# Side-chain replacements in a minibinder against a bacterial 8-oxo-dGTP diphosphatase

The target was a bacterial 8-oxo-dGTP diphosphatase.

Target sequence: MKARKINKTVVAGLIQQDGRLLICQRSKKSSFAGKWEFPGGKIEAGESPRAALRRELSEELSIAAKVTKLRWRENYLYPGHTPLLLLFYVIQSYFGTPENKVFLDIRWVPIQDLLRYDFLSADLPLVAHLHSGEIILPNCFQRESAD

Starting binder sequence: MTMAETVKMLHSIAREKLPKFKNPAHAENFKPQFKVFLKYVRKNRPSDEKLEKNVKSFLSMHEDDIKA

Predicted starting complex, target first:
């Protein structure tokens, strides 16, 4: 019999604009420091996955995001860690301008260049599918005052 | 509307919506996102027509959380 709470559920946002994807470099104080990831974090008690991702994006990047399609799901086990369930959501639009509040770096990276970045191991299957074009993301719309 | 009137209206809308969240955790999650939206409005000073559209769009982001 396994414990019901054997894994952590992590949500992450896929924000694609004009062929570029927003990726984030983990801080020096975190596990896997310096590795690249998509913005997001753990679901907290009582949250739905989409609500958790909206919260994480506001905390980490100061954006209020419309979270839509679950695009990729990954189960992963880092040696010595609890199992992770990773849920990657498409971001359709957002208010605000991404500000780096917690990461070592954030970058808008052309999808063809994704393989140049040292991503977390758990993210590699998704990154490969994005790079190959097996997953095509819709364009995310930043809401601007001028419009 | 003046910015002061706009900010007051937005807080009134938020105050109306918060009790409609069935899940208290989602009501708490709404608050920081409302702050981000308010910052956007203060910075960009949209016209009344654009503001109305922006408010509807912002609230639609939380439709799943309000009904349940």
């Amino acid at each position: 019999m396994k414990a019901r709470k054997i894994n952590k559920t992590v949500v992450a946002g896929l924000i694609q604009q004009d062929g570029r994807l927003l990726i984030c470099q983990r801080s020096k104080k975190s596990s896997f420091a310096g590795k690249w990831e998509f913005p997001g974090g753990k679901i907290e008690a009582g949250e739905s996955p989409r609500a958790a991702l909206r919260r994480e994006l506001s905390e980490e990047l100061s954006i209020a995001a419309k979270v839509t399609k679950l695009r990729w799901r990954e189960n992963y086990l880092y040696p010595g860690h609890t199992p992770l369930l990773l849920l990657f959501y498409v971001i359709q639009s957002y208010f605000g301008t991404p500000e780096n509040k917690v990461f070592l770096d954030i970058r808008w990276v052309p999808i063809q260049d994704l393989l140049r970045y040292d991503f977390l191991s758990a993210d590699l299957p998704l990154v490969a599918h994005l790079h190959s074009g097996e997953i095509i993301l819709p364009n995310c719309f930043q809401r601007e005052s001028a419009d | 509307m003046t910015m002061a009137e706009t900010v007051k209206m937005l807080h009134s809308i938020a105050r109306e919506k918060l009790p409609k969240f069935k899940n208290p955790a989602h009501a708490e999650n709404f608050k920081p996102q409302f702050k981000v939206f308010l910052k956007y409005v203060r910075k960009n000073r949209p016209s009344d027509e654009k503001l109305e559209k922006n408010v509807k769009s912002f609230l639609s982001m939380h439709e799943d959380d309000i009904k349940a």

All structures and binding outcomes described here came from a structure prediction model, and none was measured in an experiment.

## Asn23Ala + Ser60Gln

In the starting binder, Asn23 sat in a loop and hydrogen-bonded to the backbone of target Gly46, while Ser60 on helix 3 only grazed target Lys66. Replacing both gave a predicted loss, so the starting sequence remained the working design.

Ala23 held no steady contact, and Gln60 did no more than serine had. The missing hydrogen bond was the likely cause, although the two replacements were not separated here.

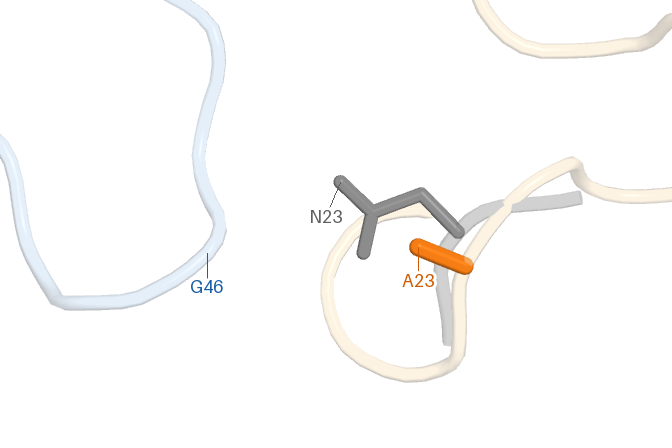
Asn23Ala beside target Gly46, with the old side chain in gray, the new one in orange and the target in blue. Only one of the repeated predictions is pictured each time, with dashes for its possible hydrogen bonds; some don't hold up in repeat predictions, and the text doesn't count them.

## Phe37Glu

Binder Phe37, on helix 2, rested against target Phe95. Glutamate in its place brought a large predicted loss and was not kept.

The model could not place this mutant with confidence, leaving no new contacts to read. Plausibly, a carboxylate that prefers water was a poor substitute for a ring packed against another ring.

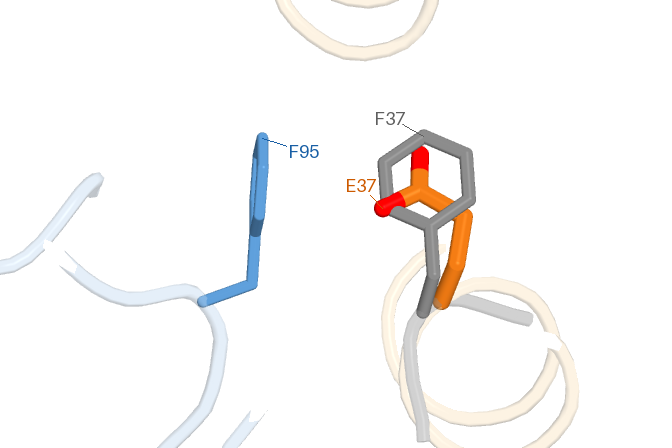
Phe37Glu laid onto the working design's pose, near target Phe95.

## Asp65Lys

Near the end of helix 3, binder Asp65 formed a salt bridge with target Arg54. The predicted loss on changing it to lysine was large, and aspartate stayed.

No reliable binding pose emerged. Reversing the charge presumably turned an attraction to Arg54 into a repulsion.

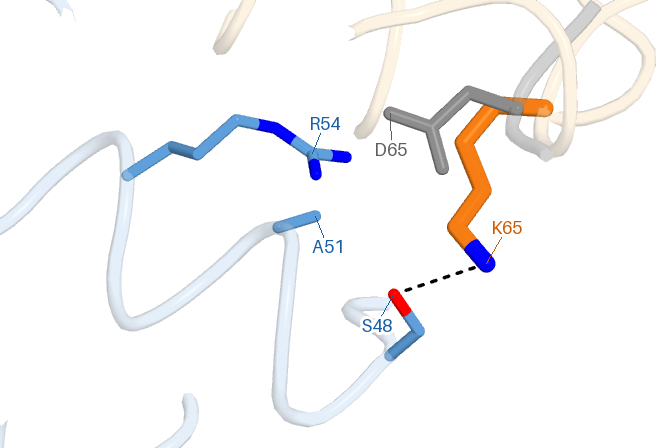
Asp65Lys with target Ser48, Ala51 and Arg54.

## Phe58Tyr

Phe58 on binder helix 3 lay against target Ala64 and Phe95. Tyrosine, which adds only a hydroxyl, led to a predicted loss and was set aside.

The new ring touched the same two residues, so the contacts did not explain the result. One possibility is that the hydroxyl gave up water on entering a nonpolar patch and found no partner in return.

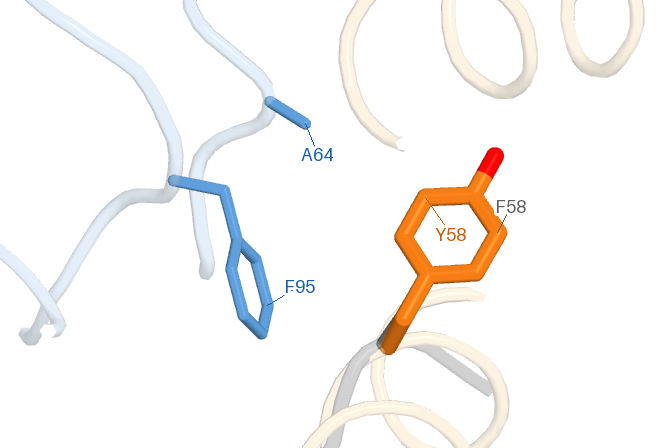
Phe58Tyr with target Ala64 and Phe95.

## Pro32Arg

Binder Pro32, on helix 2, made only glancing contact with target Ser58. The arginine mutant showed a predicted loss, leaving the working design as it was.

Arg32 formed a salt bridge with target Glu59 but also pressed against the like-charged target Arg55. Binder Asn29 and Gln33 picked up new hydrogen bonds, while Asn29 lost its bond to target Glu47, and binder His26 and Phe58 lost some packing. Repulsion and these rearrangements may have outweighed the salt bridge, since a new charge interacts with all its neighbors.

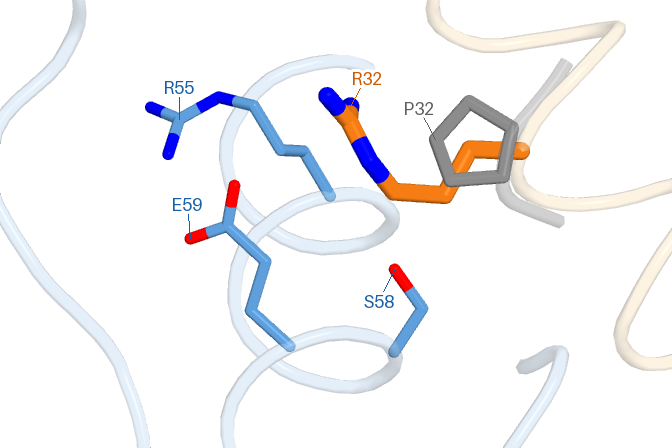
Pro32Arg with target Arg55, Ser58 and Glu59.

## Gln33Trp + Tyr40Gln

Both positions lay on binder helix 2, where Gln33 touched target Arg54 and Tyr40 lay across target Phe95, Arg143 and Glu144. Together the replacements caused a large predicted loss and were dropped.

The mutant had no dependable pose. Tryptophan may have been too bulky, or the tyrosine ring may have been needed against Phe95, and the pair could not distinguish these explanations.

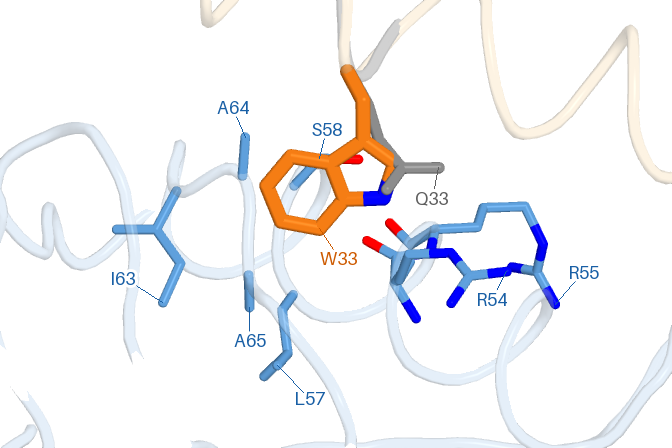
Gln33Trp laid onto the working design's pose, with target residues including Arg54, Ser58 and Ala64.

## Asn29Thr

Asn29 on binder helix 2 hydrogen-bonded to target Glu47 and leaned on target Arg55. With threonine, predicted binding was essentially unchanged, and the working design kept asparagine.

Thr29 packed against both residues without the hydrogen bond. This suggested that the bond was dispensable, or that packing could make up for it.

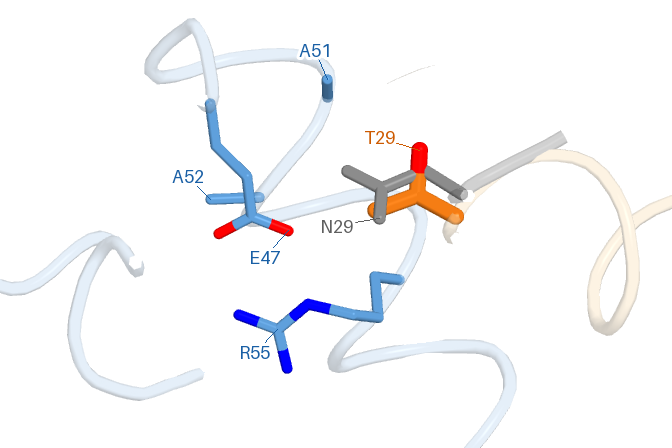
Asn29Thr with target Glu47, Ala51, Ala52 and Arg55.

## Pro19Lys + Asp64Glu

Binder Pro19, on helix 1, had no steady contact with the target, and Asp64 on helix 3 just brushed target Arg50. This mutant produced a predicted gain and became the working design.

Glu64 packed against Arg50 and formed a salt bridge with it, and binder Asn29 added a hydrogen bond to the backbone of target Ala51. Glutamate's extra methylene plausibly brought the charge within reach. Lys19 made no lasting contact, but removing a proline can steady a helix, so either replacement could have contributed.

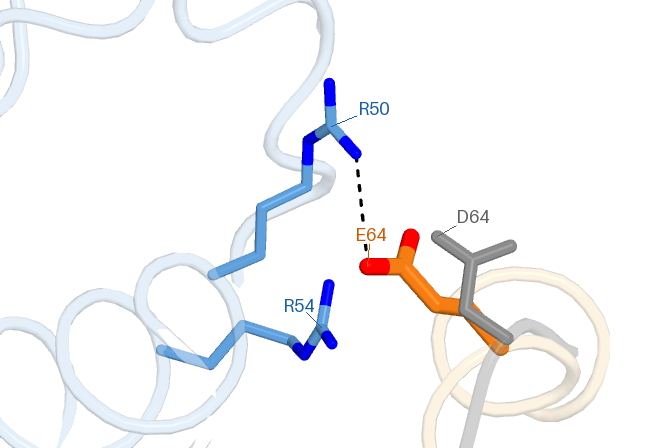
Asp64Glu with target Arg50 and Arg54.

## Met61Asp

Met61 on binder helix 3 touched target Ala65, Lys66 and Phe95, and its backbone hydrogen-bonded to target Arg54. A predicted gain followed the change to aspartate, which was carried forward.

Asp61 kept the backbone bond and the Lys66 contact, and traded the other packing for a salt bridge with target Arg143. Binder Lys50 also came against target Glu144. With a lysine and an arginine nearby, this site apparently suited a short acid better than a long nonpolar chain.

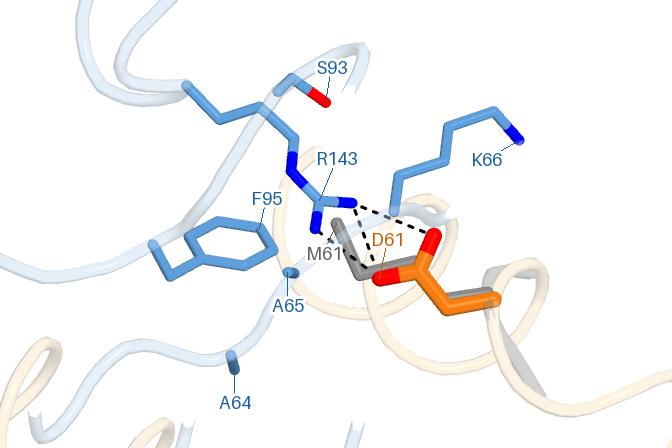
Met61Asp with target residues including Lys66, Phe95 and Arg143.

## Asn54Val

Binder Asn54, on helix 3, sat against target Phe95. Valine made little difference to the prediction and was not adopted.

Val54 still touched Phe95. Elsewhere, binder Asp65 gained packing on target Ala51, while binder Lys50 and Ser57 each lost a packing contact. A more hydrophobic side chain beside Phe95 thus seemed to offer no automatic benefit.

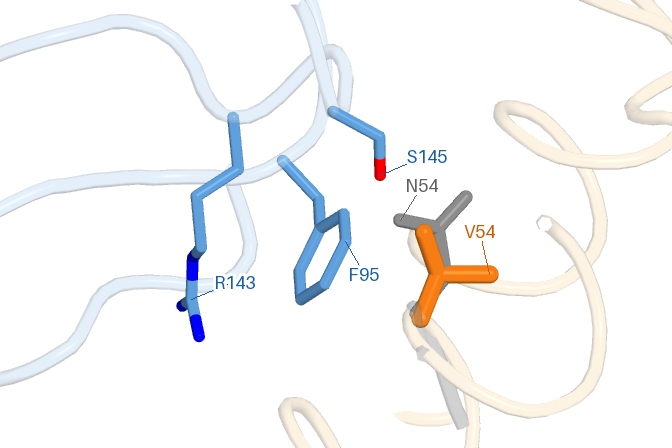
Asn54Val with target Phe95, Arg143 and Ser145.

## Ser60Gln + Glu64Asp

On helix 3 of the working design, Ser60 now had no steady target contact, and Glu64 formed a salt bridge with target Arg54. Changing both resulted in a large predicted loss, and neither replacement was kept.

Neither Gln60 nor Asp64 engaged the target steadily, and the packing of binder Lys50 on target Glu144 and of binder Ser57 on target Phe95 disappeared. The shorter acid's lost salt bridge was a candidate cause, but this pair alone could not assign the blame.

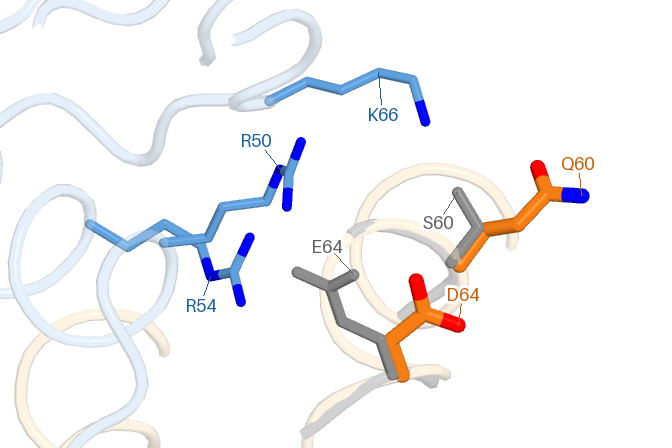
Ser60Gln + Glu64Asp with target Arg50, Arg54 and Lys66.

## Asp65Glu

This replacement lengthened binder Asp65, a salt-bridge partner of target Arg54, while preserving its charge. It gave a large predicted loss and was discarded.

Glu65 kept the bridge, hydrogen-bonded to target Ser48 and touched target Ala51, but neighboring binder Glu64 lost its own bridge to Arg54. The two long acids may have competed for that arginine, though the contacts hardly accounted for so large an effect. More contacts at one position did not mean better predicted binding overall.

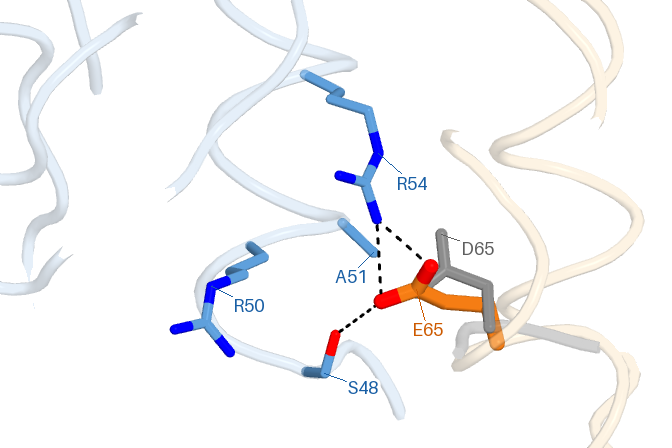
Asp65Glu with target Ser48, Arg50, Ala51 and Arg54.

## Gln33Ala + Val36Ile

On binder helix 2, Gln33 touched target Arg54, and Val36 nestled among target Ser58, Ser62, Ile63 and Ala64. The double mutant was predicted to bind about as well as the working design, which stayed in place.

Ile36 kept valine's partners, whereas Ala33 only skimmed target Ala64, and some packing by helix 3 was lost. The glutamine seemed inessential, although opposing effects of the two replacements could have canceled.

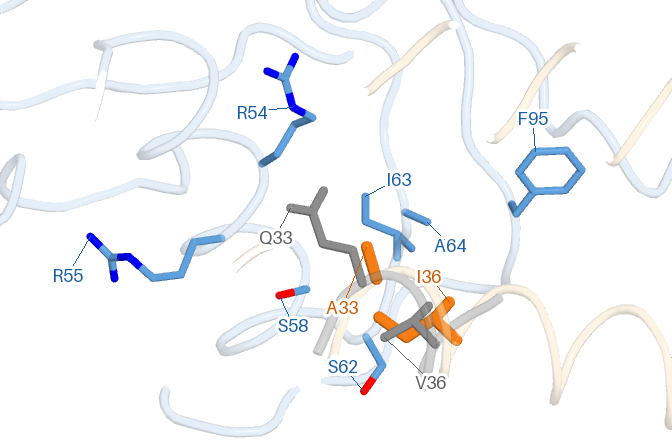
Gln33Ala + Val36Ile with target residues including Arg54, Ser58, Ser62, Ile63 and Ala64.

## Gln33Val

Binder Gln33, still resting on target Arg54, was next replaced alone. Valine yielded a predicted gain and entered the working design.

Val33 packed against target Arg54, Ser58 and Ala64, although binder Lys50 lost its contact with target Glu144. A compact, branched side chain probably filled this space better than flexible glutamine, with no polar amide to strip of water.

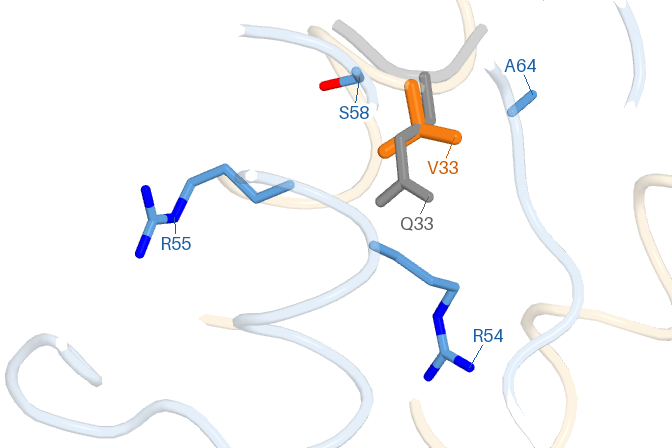
Gln33Val with target Arg54, Arg55, Ser58 and Ala64.

## Asn29Val

By this stage, binder Asn29 hydrogen-bonded to target Glu47 and the backbone of target Ala51, and packed against Glu47 and target Arg55. The outcome with valine was a predicted gain, and the mutant became the working design.

Val29 lay against all three residues without hydrogen bonds. Nearby, binder Ala25 gained contact with Glu47, and binder His26 with Ala51. Threonine, similar in shape but polar, had been neutral in an earlier background, so the benefit may have come from a fully nonpolar surface. Even charged residues such as glutamate and arginine offer hydrocarbon stems to pack against.

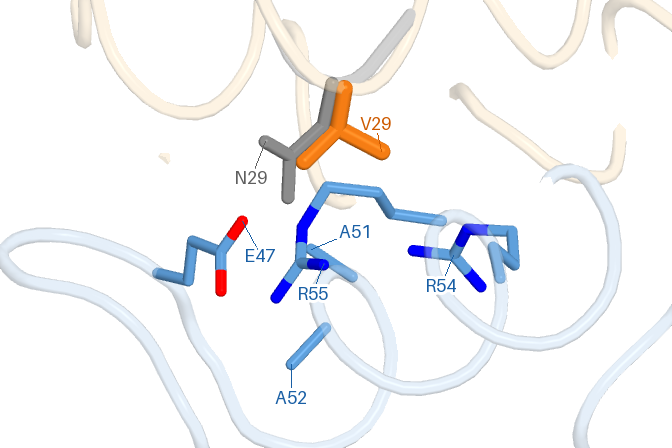
Asn29Val with target Glu47, Ala51, Ala52, Arg54 and Arg55.

## Asn23Gln + Asp61Lys

The binder's loop residue Asn23 bonded to the backbone of target Gly46. Binder Asp61 paired with target Arg143, touched target Lys66 and made a backbone hydrogen bond to target Arg54. Replacing the two brought a large predicted loss, so both were left as before.

The model found no convincing pose. Lysine near Arg143 and Lys66 would be expected to repel them, and the longer glutamine might have misplaced the loop's hydrogen bond, but their shares were unknown.

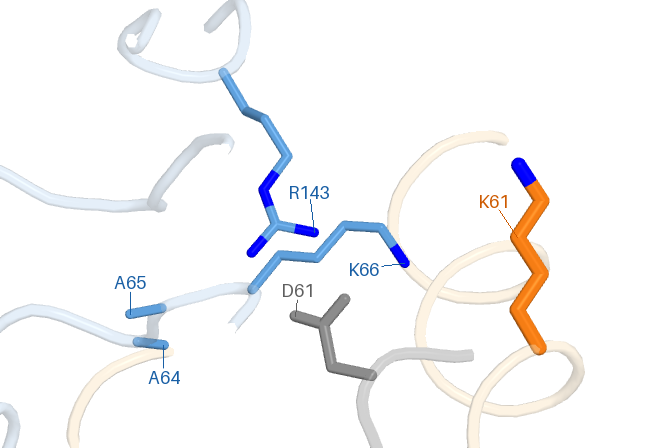
Asp61Lys laid onto the working design's pose, with target Ala64, Ala65, Lys66 and Arg143.

## Asn44Leu + Ser57Glu

Asn44 on binder helix 2 had no steady target contact at this point, while Ser57 on helix 3 touched target Phe95 and hydrogen-bonded to target Arg143. A large predicted loss ruled this mutant out.

Its placement on the target was too uncertain to interpret. Glutamate might have paired with Arg143, but it may instead have crowded Phe95 with a charged group where a small serine had fitted. An effect of Leu44 could not be excluded.

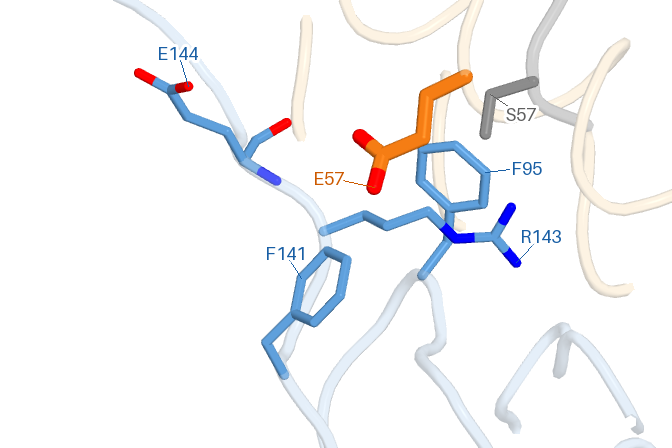
Ser57Glu laid onto the working design's pose, with target Phe95, Phe141, Arg143 and Glu144.

## Glu64Asp

Binder Glu64, now bridging both target Arg50 and Arg54, was shortened with no accompanying replacement. Predicted binding stayed about level, and the working design retained glutamate.

Asp64 had no steady target contact, so those salt bridges apparently added little in this background, as is common for ion pairs near water. That cautioned against attributing either the gain from Pro19Lys + Asp64Glu or the loss from Ser60Gln + Glu64Asp to position 64 alone. The partner replacements may have mattered, or the two valines added since may have made the bridges less important.

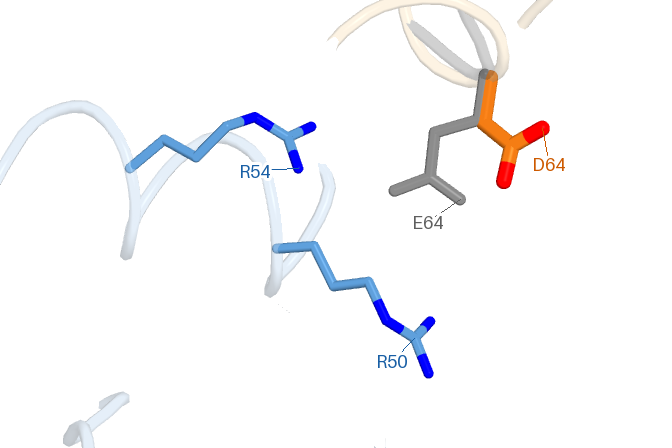
Glu64Asp with target Arg50 and Arg54.

## The final design and what the predictions favored

The best design carried Pro19Lys + Asn29Val + Gln33Val + Met61Asp + Asp64Glu. It showed a large predicted gain over the start, with a confidently modeled interface.

Final binder sequence: MTMAETVKMLHSIAREKLKKFKNPAHAEVFKPVFKVFLKYVRKNRPSDEKLEKNVKSFLSDHEEDIKA

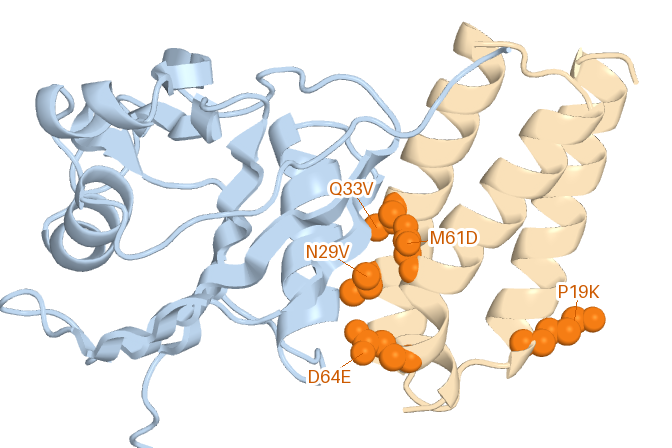
The final complex, with the target in pale blue, the binder in pale orange and side chains that differ from the start as orange spheres.

Along binder helix 2, the predictions favored compact nonpolar side chains: valine at 29 and 33 against the target helix bearing Ala51, Arg54, Arg55 and Ser58, with Val36 continuing toward target Ile63 and Ala64. Around target Ala64 and Phe95, they favored phenylalanine at binder positions 37 and 58. Binder Asn23, Tyr40 and Ser57 also appeared worth preserving, though each was changed only as part of a pair.

Along helix 3, the predictions favored acids facing the target's arginines, above all aspartate at 61 for Arg143 and at 65 for Arg54. The case for glutamate at 64 was weaker. They disfavored positive charges beside the target's arginines, a longer acid at 65, and a charge at 37 or a hydroxyl at 58 next to target Phe95.